# A helical minibinder against a Marinobacter tail assembly chaperone

The starting design was a 68-residue minibinder of four helices, set against a tail assembly chaperone from Marinobacter sp. All structures and outcomes described here came from computation, and none was measured in an experiment.

Target sequence: MTDRDEAVSNVVEGIEEEEKRERGEEQIVTLSTGVELKVSSVPKNFLYAVTSKFERPKVPTYFNEGKGREEENPDDPDYQEALDQYIVEIANASNNVVLLRGTQIERIPEGFPGPDSKEWIEEMEALDLPMINNSRVRYLAWVKGMAAPLDEDITLLMEEIGRLTGVTEADVADAVDRFQR

Starting binder sequence: SSILKILIRALYQVLGPDEAREIIDEVEKSGPTSSEDIFKEMIKVLRKRGSSSDEAFGQITFLYNLSL

Binder helices 1 and 2 lay against the target's C-terminal stretch, with Leu4, Ile8, Ile24 and Val27 gathered around the target's Phe179, joined by Ile38 from helix 3. Binder helix 4 ran from the target's Arg56 and Ile87 to its Ile154 and Met158. Salt bridges flanked these nonpolar patches. Each candidate was made from the running best, initially this design, and compared with it.

## The Phe179 patch and the surrounding salt bridges

The first candidate carried I6L/E28D. The binder's Ile6 had rested against the target's Thr155 and Glu159, while its Glu28 lay along Arg178 and Phe179, forming a salt bridge with the arginine. The pair was predicted to weaken binding. Leu6 retained only Glu159, and Asp28 kept the salt bridge and Phe179 but no longer lay along Arg178. Binder Gln13 gained a backbone hydrogen bond to target Lys44, yet the thinner packing at both mutated sites may have mattered more.

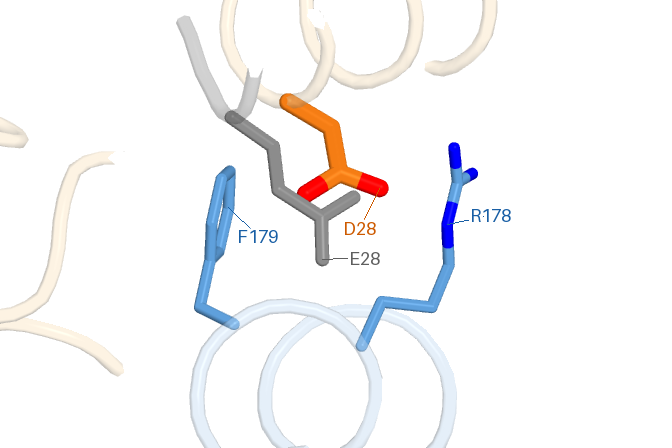
E28D beside the target's Arg178 and Phe179, with the old side chain gray, the new one orange and target residues blue. In every panel, a dashed line is a polar contact in that particular model; some don't hold up in repeat predictions, and the text doesn't count them.

Next came Y12F/I24V/L66R. Binder Tyr12 had touched the target's Val167 and Asp171, Ile24 its Ala175 and Phe179, and Leu66 its Asp151 and Ile154. Computed binding went down. The old contacts all survived, while Phe12 added target Ala175, Val24 added Arg178, and Arg66 made a salt bridge with Asp151. These contacts do not explain the loss, though placing a charge against nonpolar Ile154 could have been costly.

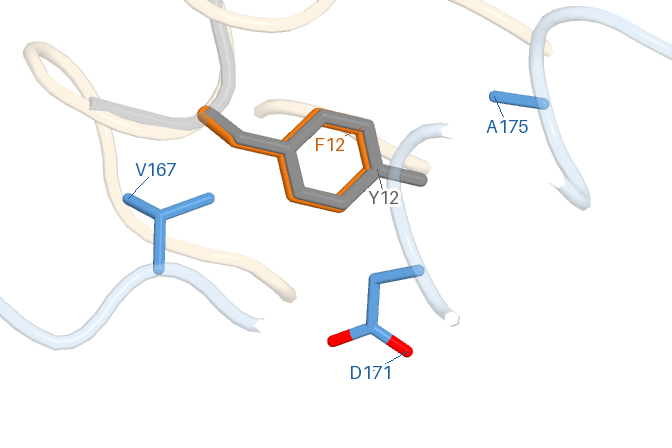
Y12F with the target's Val167, Asp171 and Ala175.

L4I/Y12V/R47M changed the binder's Leu4, which sat on target Val176 and Phe179, its Tyr12, against Val167 and Asp171, and its Arg47, which hydrogen-bonded to Gln80 and paired with Asp84. This candidate was predicted to bind far worse, and it could not be placed reliably on the target. Valine lacks tyrosine's reach and methionine cannot make a salt bridge, so several parts of the interface may have suffered at once.

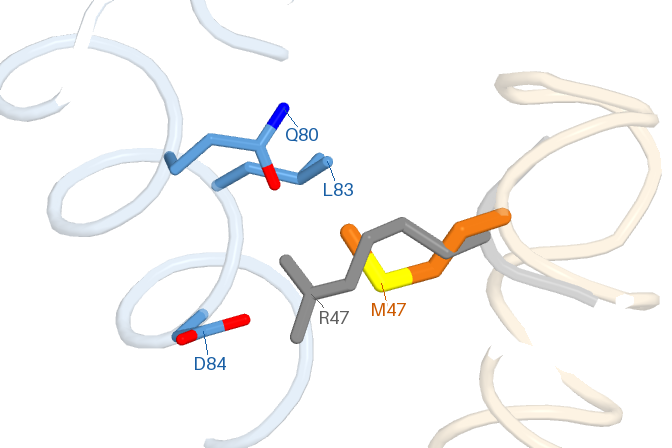
R47M laid onto the earlier design's pose, near the target's Gln80, Leu83 and Asp84.

R21M/R47H replaced two binder arginines, Arg21 paired with the target's Asp171 and Arg47 engaged with its Gln80 and Asp84. The mutations were predicted to diminish binding sharply, again leaving the binder's position uncertain. Methionine is neutral, and histidine is shorter than arginine and usually uncharged, so both salt bridges were probably forfeited.

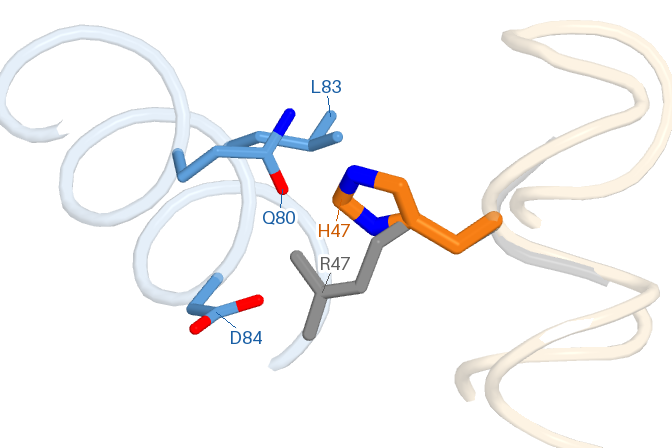
R47H superimposed on the earlier design's pose, with the target's Gln80, Leu83 and Asp84.

## Helix 1 and the contacts of helix 4

In Q13I/I24V/S51P, the outgoing binder residues were Gln13, against target Gly162 and Val167, Ile24, against Ala175 and Phe179, and Ser51, against Arg56. Computed binding stayed about the same, and the starting design remained the running best. Each replacement kept its predecessor's partners, which may explain the tolerance. The salt bridge from binder Arg21 to target Asp171 disappeared, suggesting that it was not essential.

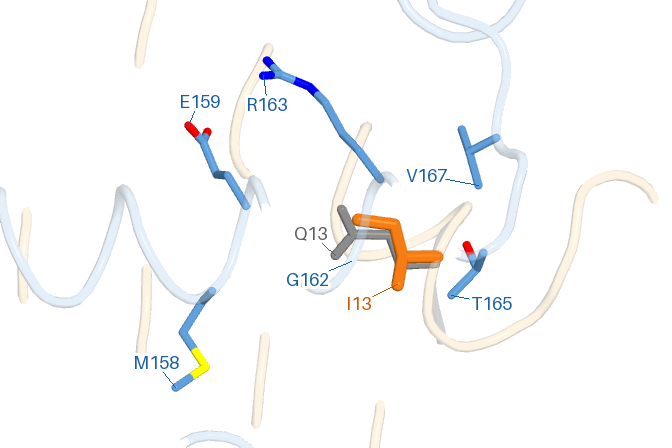
Q13I beside the target's Met158, Glu159, Gly162, Arg163, Thr165 and Val167.

I24V/S51P/Q59M revisited the same contacts of binder Ile24 and Ser51 and also replaced Gln59, which hydrogen-bonded to the target's Asn95. This combination was predicted to bind worse. Val24 and Pro51 held their contacts, but Met59 gave up the hydrogen bond and leaned on target Met158. That exchange was a plausible cause, although Q13I might instead have offset a cost of the shared mutations in the previous candidate.

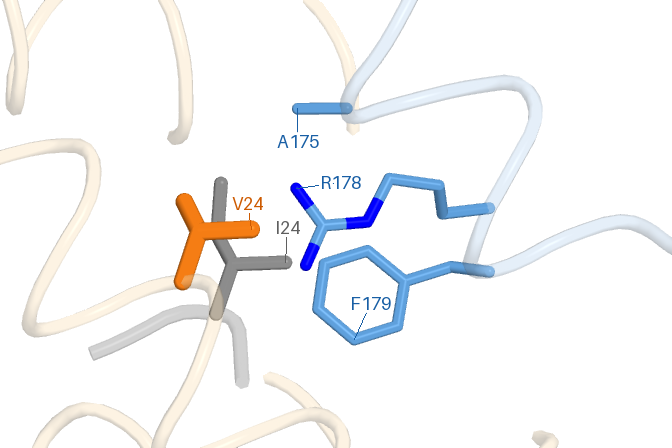
I24V with the target's Ala175, Arg178 and Phe179.

K5T/V14L altered binder helix 1, where Lys5 lay over the target's Val172 and Val176 and Val14 just grazed its Lys44. The pair was predicted to strengthen binding, and it became the running best. Thr5 only brushed the two valines, and Leu14 had no persistent partner on the target, so the contacts offered no explanation. Removing a charge beside a nonpolar patch could have helped, as could leucine's greater preference for a helix.

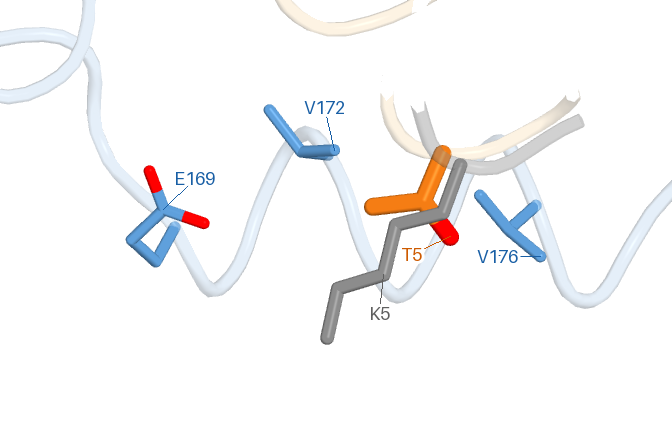
K5T near the target's Glu169, Val172 and Val176.

## The Ile154 patch and the binder's C-terminal end

With K5T/V14L carried forward, the next candidate added Q13R/F62W. Binder Gln13 now touched the target's Thr165, and Phe62 rested on its Asn95 and Ile154. Computed binding fell. Arg13 lay against target Gly162 and Val167, and Trp62 extended to Met158, but binder Tyr12 lost Val167 and binder Leu66 lost Ile154. The bulkier side chains may have crowded their neighbors off the target.

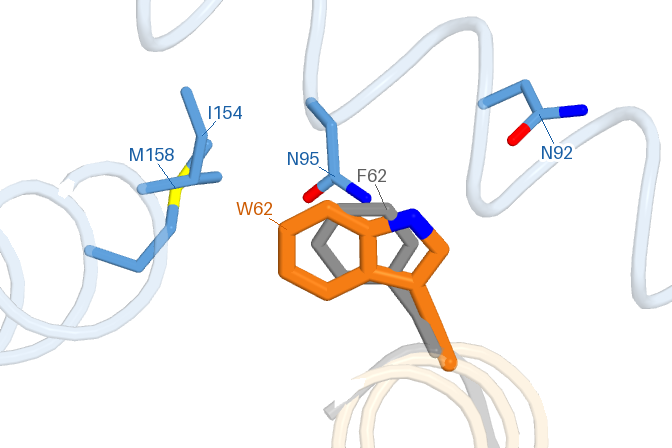
F62W among the target's Asn92, Asn95, Ile154 and Met158.

I24Q/F62V/L66Y changed three nonpolar binder residues: Ile24 from the target's Phe179 patch, Phe62 against Asn95 and Ile154, and Leu66 against Asp151 and Ile154. It was predicted to weaken binding greatly, and no dependable arrangement of the complex emerged. A polar amide in one greasy patch, with a smaller and a larger side chain in the other, could have spoiled the fit at both.

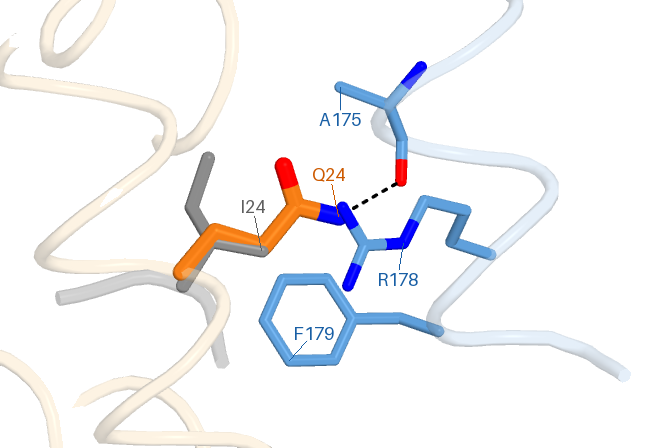
I24Q near the target's Ala175, Arg178 and Phe179.

D25E/L66V lengthened binder Asp25, the salt-bridge partner of target Arg178, and shortened Leu66, which touched Asp151 and Ile154. Computed binding dropped steeply. Glu25 made no lasting contact despite keeping the charge, and Val66 reached only Asp151. Binder Glu55 gained a hydrogen bond to target Thr51. The lost salt bridge or the lost nonpolar contact with Ile154 could have been responsible.

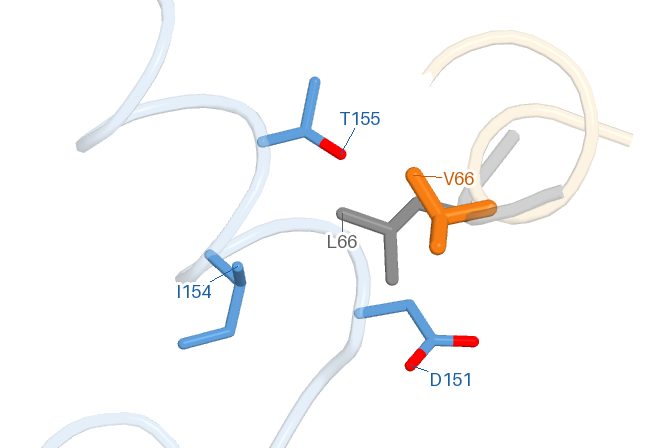
L66V with the target's Asp151, Ile154 and Thr155.

## Charged positions and the surface around Tyr48

D25A/E55R removed binder Asp25, paired with target Arg178, and reversed the charge of Glu55, which only skimmed the target's Tyr48, Thr51 and Ile90. The candidate was predicted to bind about as well as the running best and was not kept. Ala25 had no stable target contact, while Arg55 settled against Tyr48. Unless that gain masked a loss, the Asp25 salt bridge was dispensable, making L66V the likelier problem in the previous candidate.

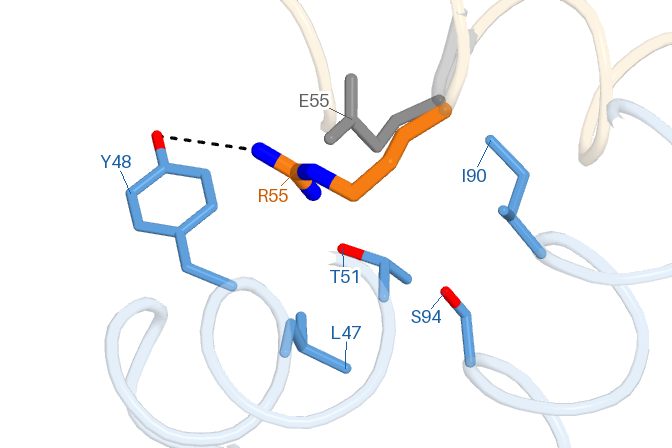
E55R beside the target's Leu47, Tyr48, Thr51, Ile90 and Ser94.

Then came R9K/E28R/S51V. Binder Arg9 had bridged the target's Glu159 and Glu169, lying against Val172 and close to the like-charged Arg163. Binder Glu28 had paired with target Arg178 beside Phe179, and Ser51 had touched Arg56. The set was predicted to diminish binding severely, with no trustworthy placement of the binder. Lysine may have been unable to span both glutamates, and Arg28 would have faced another positive charge in Arg178.

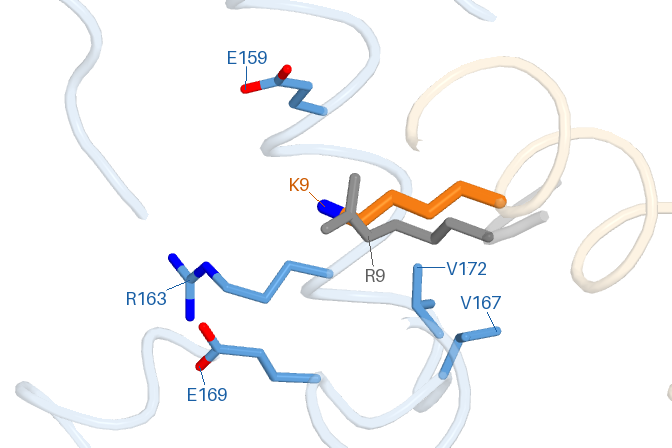
R9K with the target's Glu159, Arg163, Val167, Glu169 and Val172.

R47L/F57Y replaced binder Arg47, bonded to the target's Gln80 and Asp84, and Phe57, which rested on its Ile87. Predicted binding was much weaker. The binder's Leu47 touched target Leu83 and made a backbone hydrogen bond to Arg56, while Tyr57 stayed on Ile87. Nearby, binder Asp54 and Glu55 gained hydrogen bonds to target Tyr86 and Thr51, respectively, and Ser51 lost Arg56. These new contacts apparently could not replace the arginine's, a reading consistent with the methionine and histidine candidates, though position 47 was never changed alone.

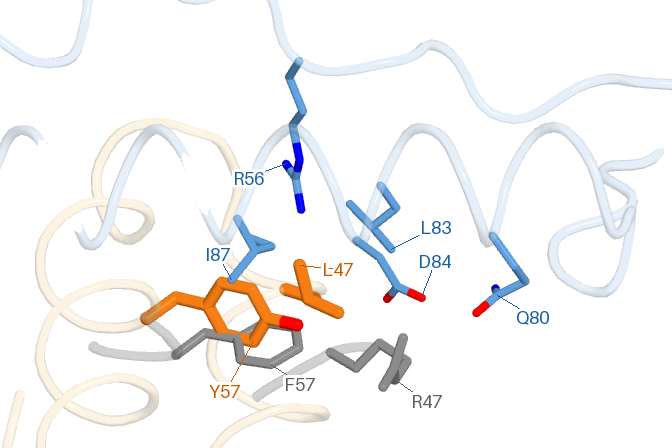
R47L and F57Y with the target's Arg56, Gln80, Leu83, Asp84 and Ile87.

## The two sides of the Gly162 helix and the Arg178 edge

F62S/L66R changed two binder residues that shared the target's Ile154, with Phe62 also touching Asn95 and Leu66 touching Asp151. Computed binding went far down, and the complex could not be modelled with confidence. A small polar residue and a charged one probably stripped Ile154 of its nonpolar cover. L66R had appeared earlier in a milder loss, hinting that removing the aromatic ring added to the damage.

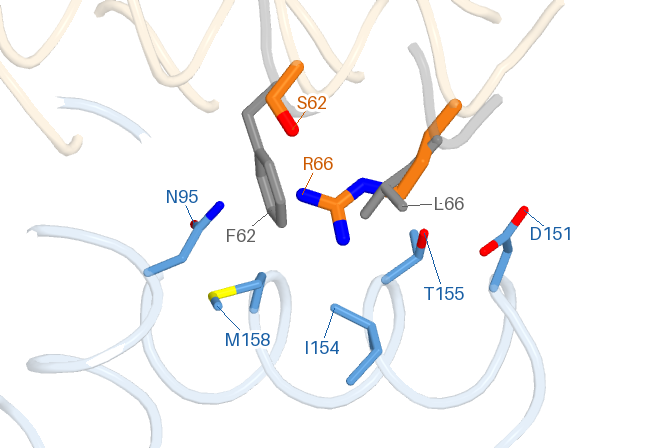
L66R and F62S near the target's Asn95, Asp151, Ile154, Thr155 and Met158.

Q13I/E28Q/E55L replaced binder Gln13, against target Thr165, Glu28, against Arg178 and Phe179, and Glu55, in glancing contact with Tyr48, Thr51 and Ile90. It was predicted to boost binding and became the running best. Ile13 covered the target's Gly162, Thr165 and Val167 and made a backbone hydrogen bond to Lys44. Gln28 kept its packing and traded the salt bridge for hydrogen bonds to Arg178, including its backbone. Leu55 nestled against the target's Leu47 and Tyr48. Elsewhere, binder Ser1 gained a hydrogen bond to target Arg163, Ile6 touched Glu159 and Arg9 touched Gly162, while Arg47 lost its packing against Gln80. Better nonpolar coverage was a plausible reason for the gain, but no single mutation could be credited, and Q13I had earlier belonged to a neutral candidate.

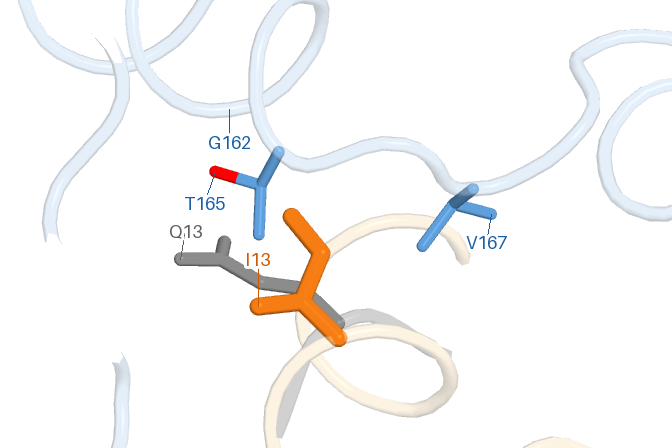
Q13I with the target's Gly162, Thr165 and Val167.

## What the target wants from a binder

The best design overall carried K5T/Q13I/V14L/E28Q/E55L. It was predicted to bind better than the starting design, with a confidently modelled interface.

Final binder sequence: SSILTILIRALYILLGPDEAREIIDEVQKSGPTSSEDIFKEMIKVLRKRGSSSDLAFGQITFLYNLSL

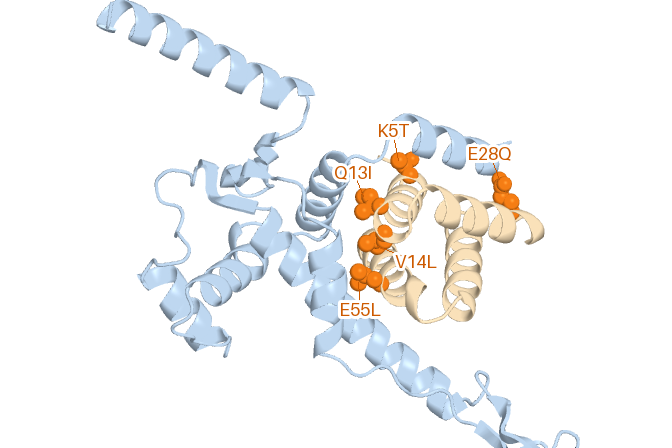
The final complex, with the target pale blue, the binder pale orange and side chains that differ from the start as orange spheres.

Because mutations always came in groups, these preferences are inferences. The predictions favor nonpolar binder residues at 4, 8, 24, 27 and 38 around the target's Phe179, with an aromatic ring at 12 against Val167. At the target's Ile154, they favor the binder's Phe62 and Leu66, since every candidate that altered either was predicted to bind worse. They also favor nonpolar side chains at binder positions 13 and 55, facing the target's Val167 and Tyr48, and the Thr5 and Leu14 pair in helix 1.

Among polar binder residues, the predictions favor Arg47 for target Gln80 and Asp84, Arg9 for Glu159 and Glu169, Gln59 for Asn95, and a glutamine-length hydrogen-bonding side chain at 28 for Arg178. The salt bridges from binder positions 21 and 25 seemed less important. The changes to avoid, on this computed evidence, are replacing Arg47, putting a positive charge opposite the target's Arg178, and resizing or adding polarity to the side chains that cover its Ile154.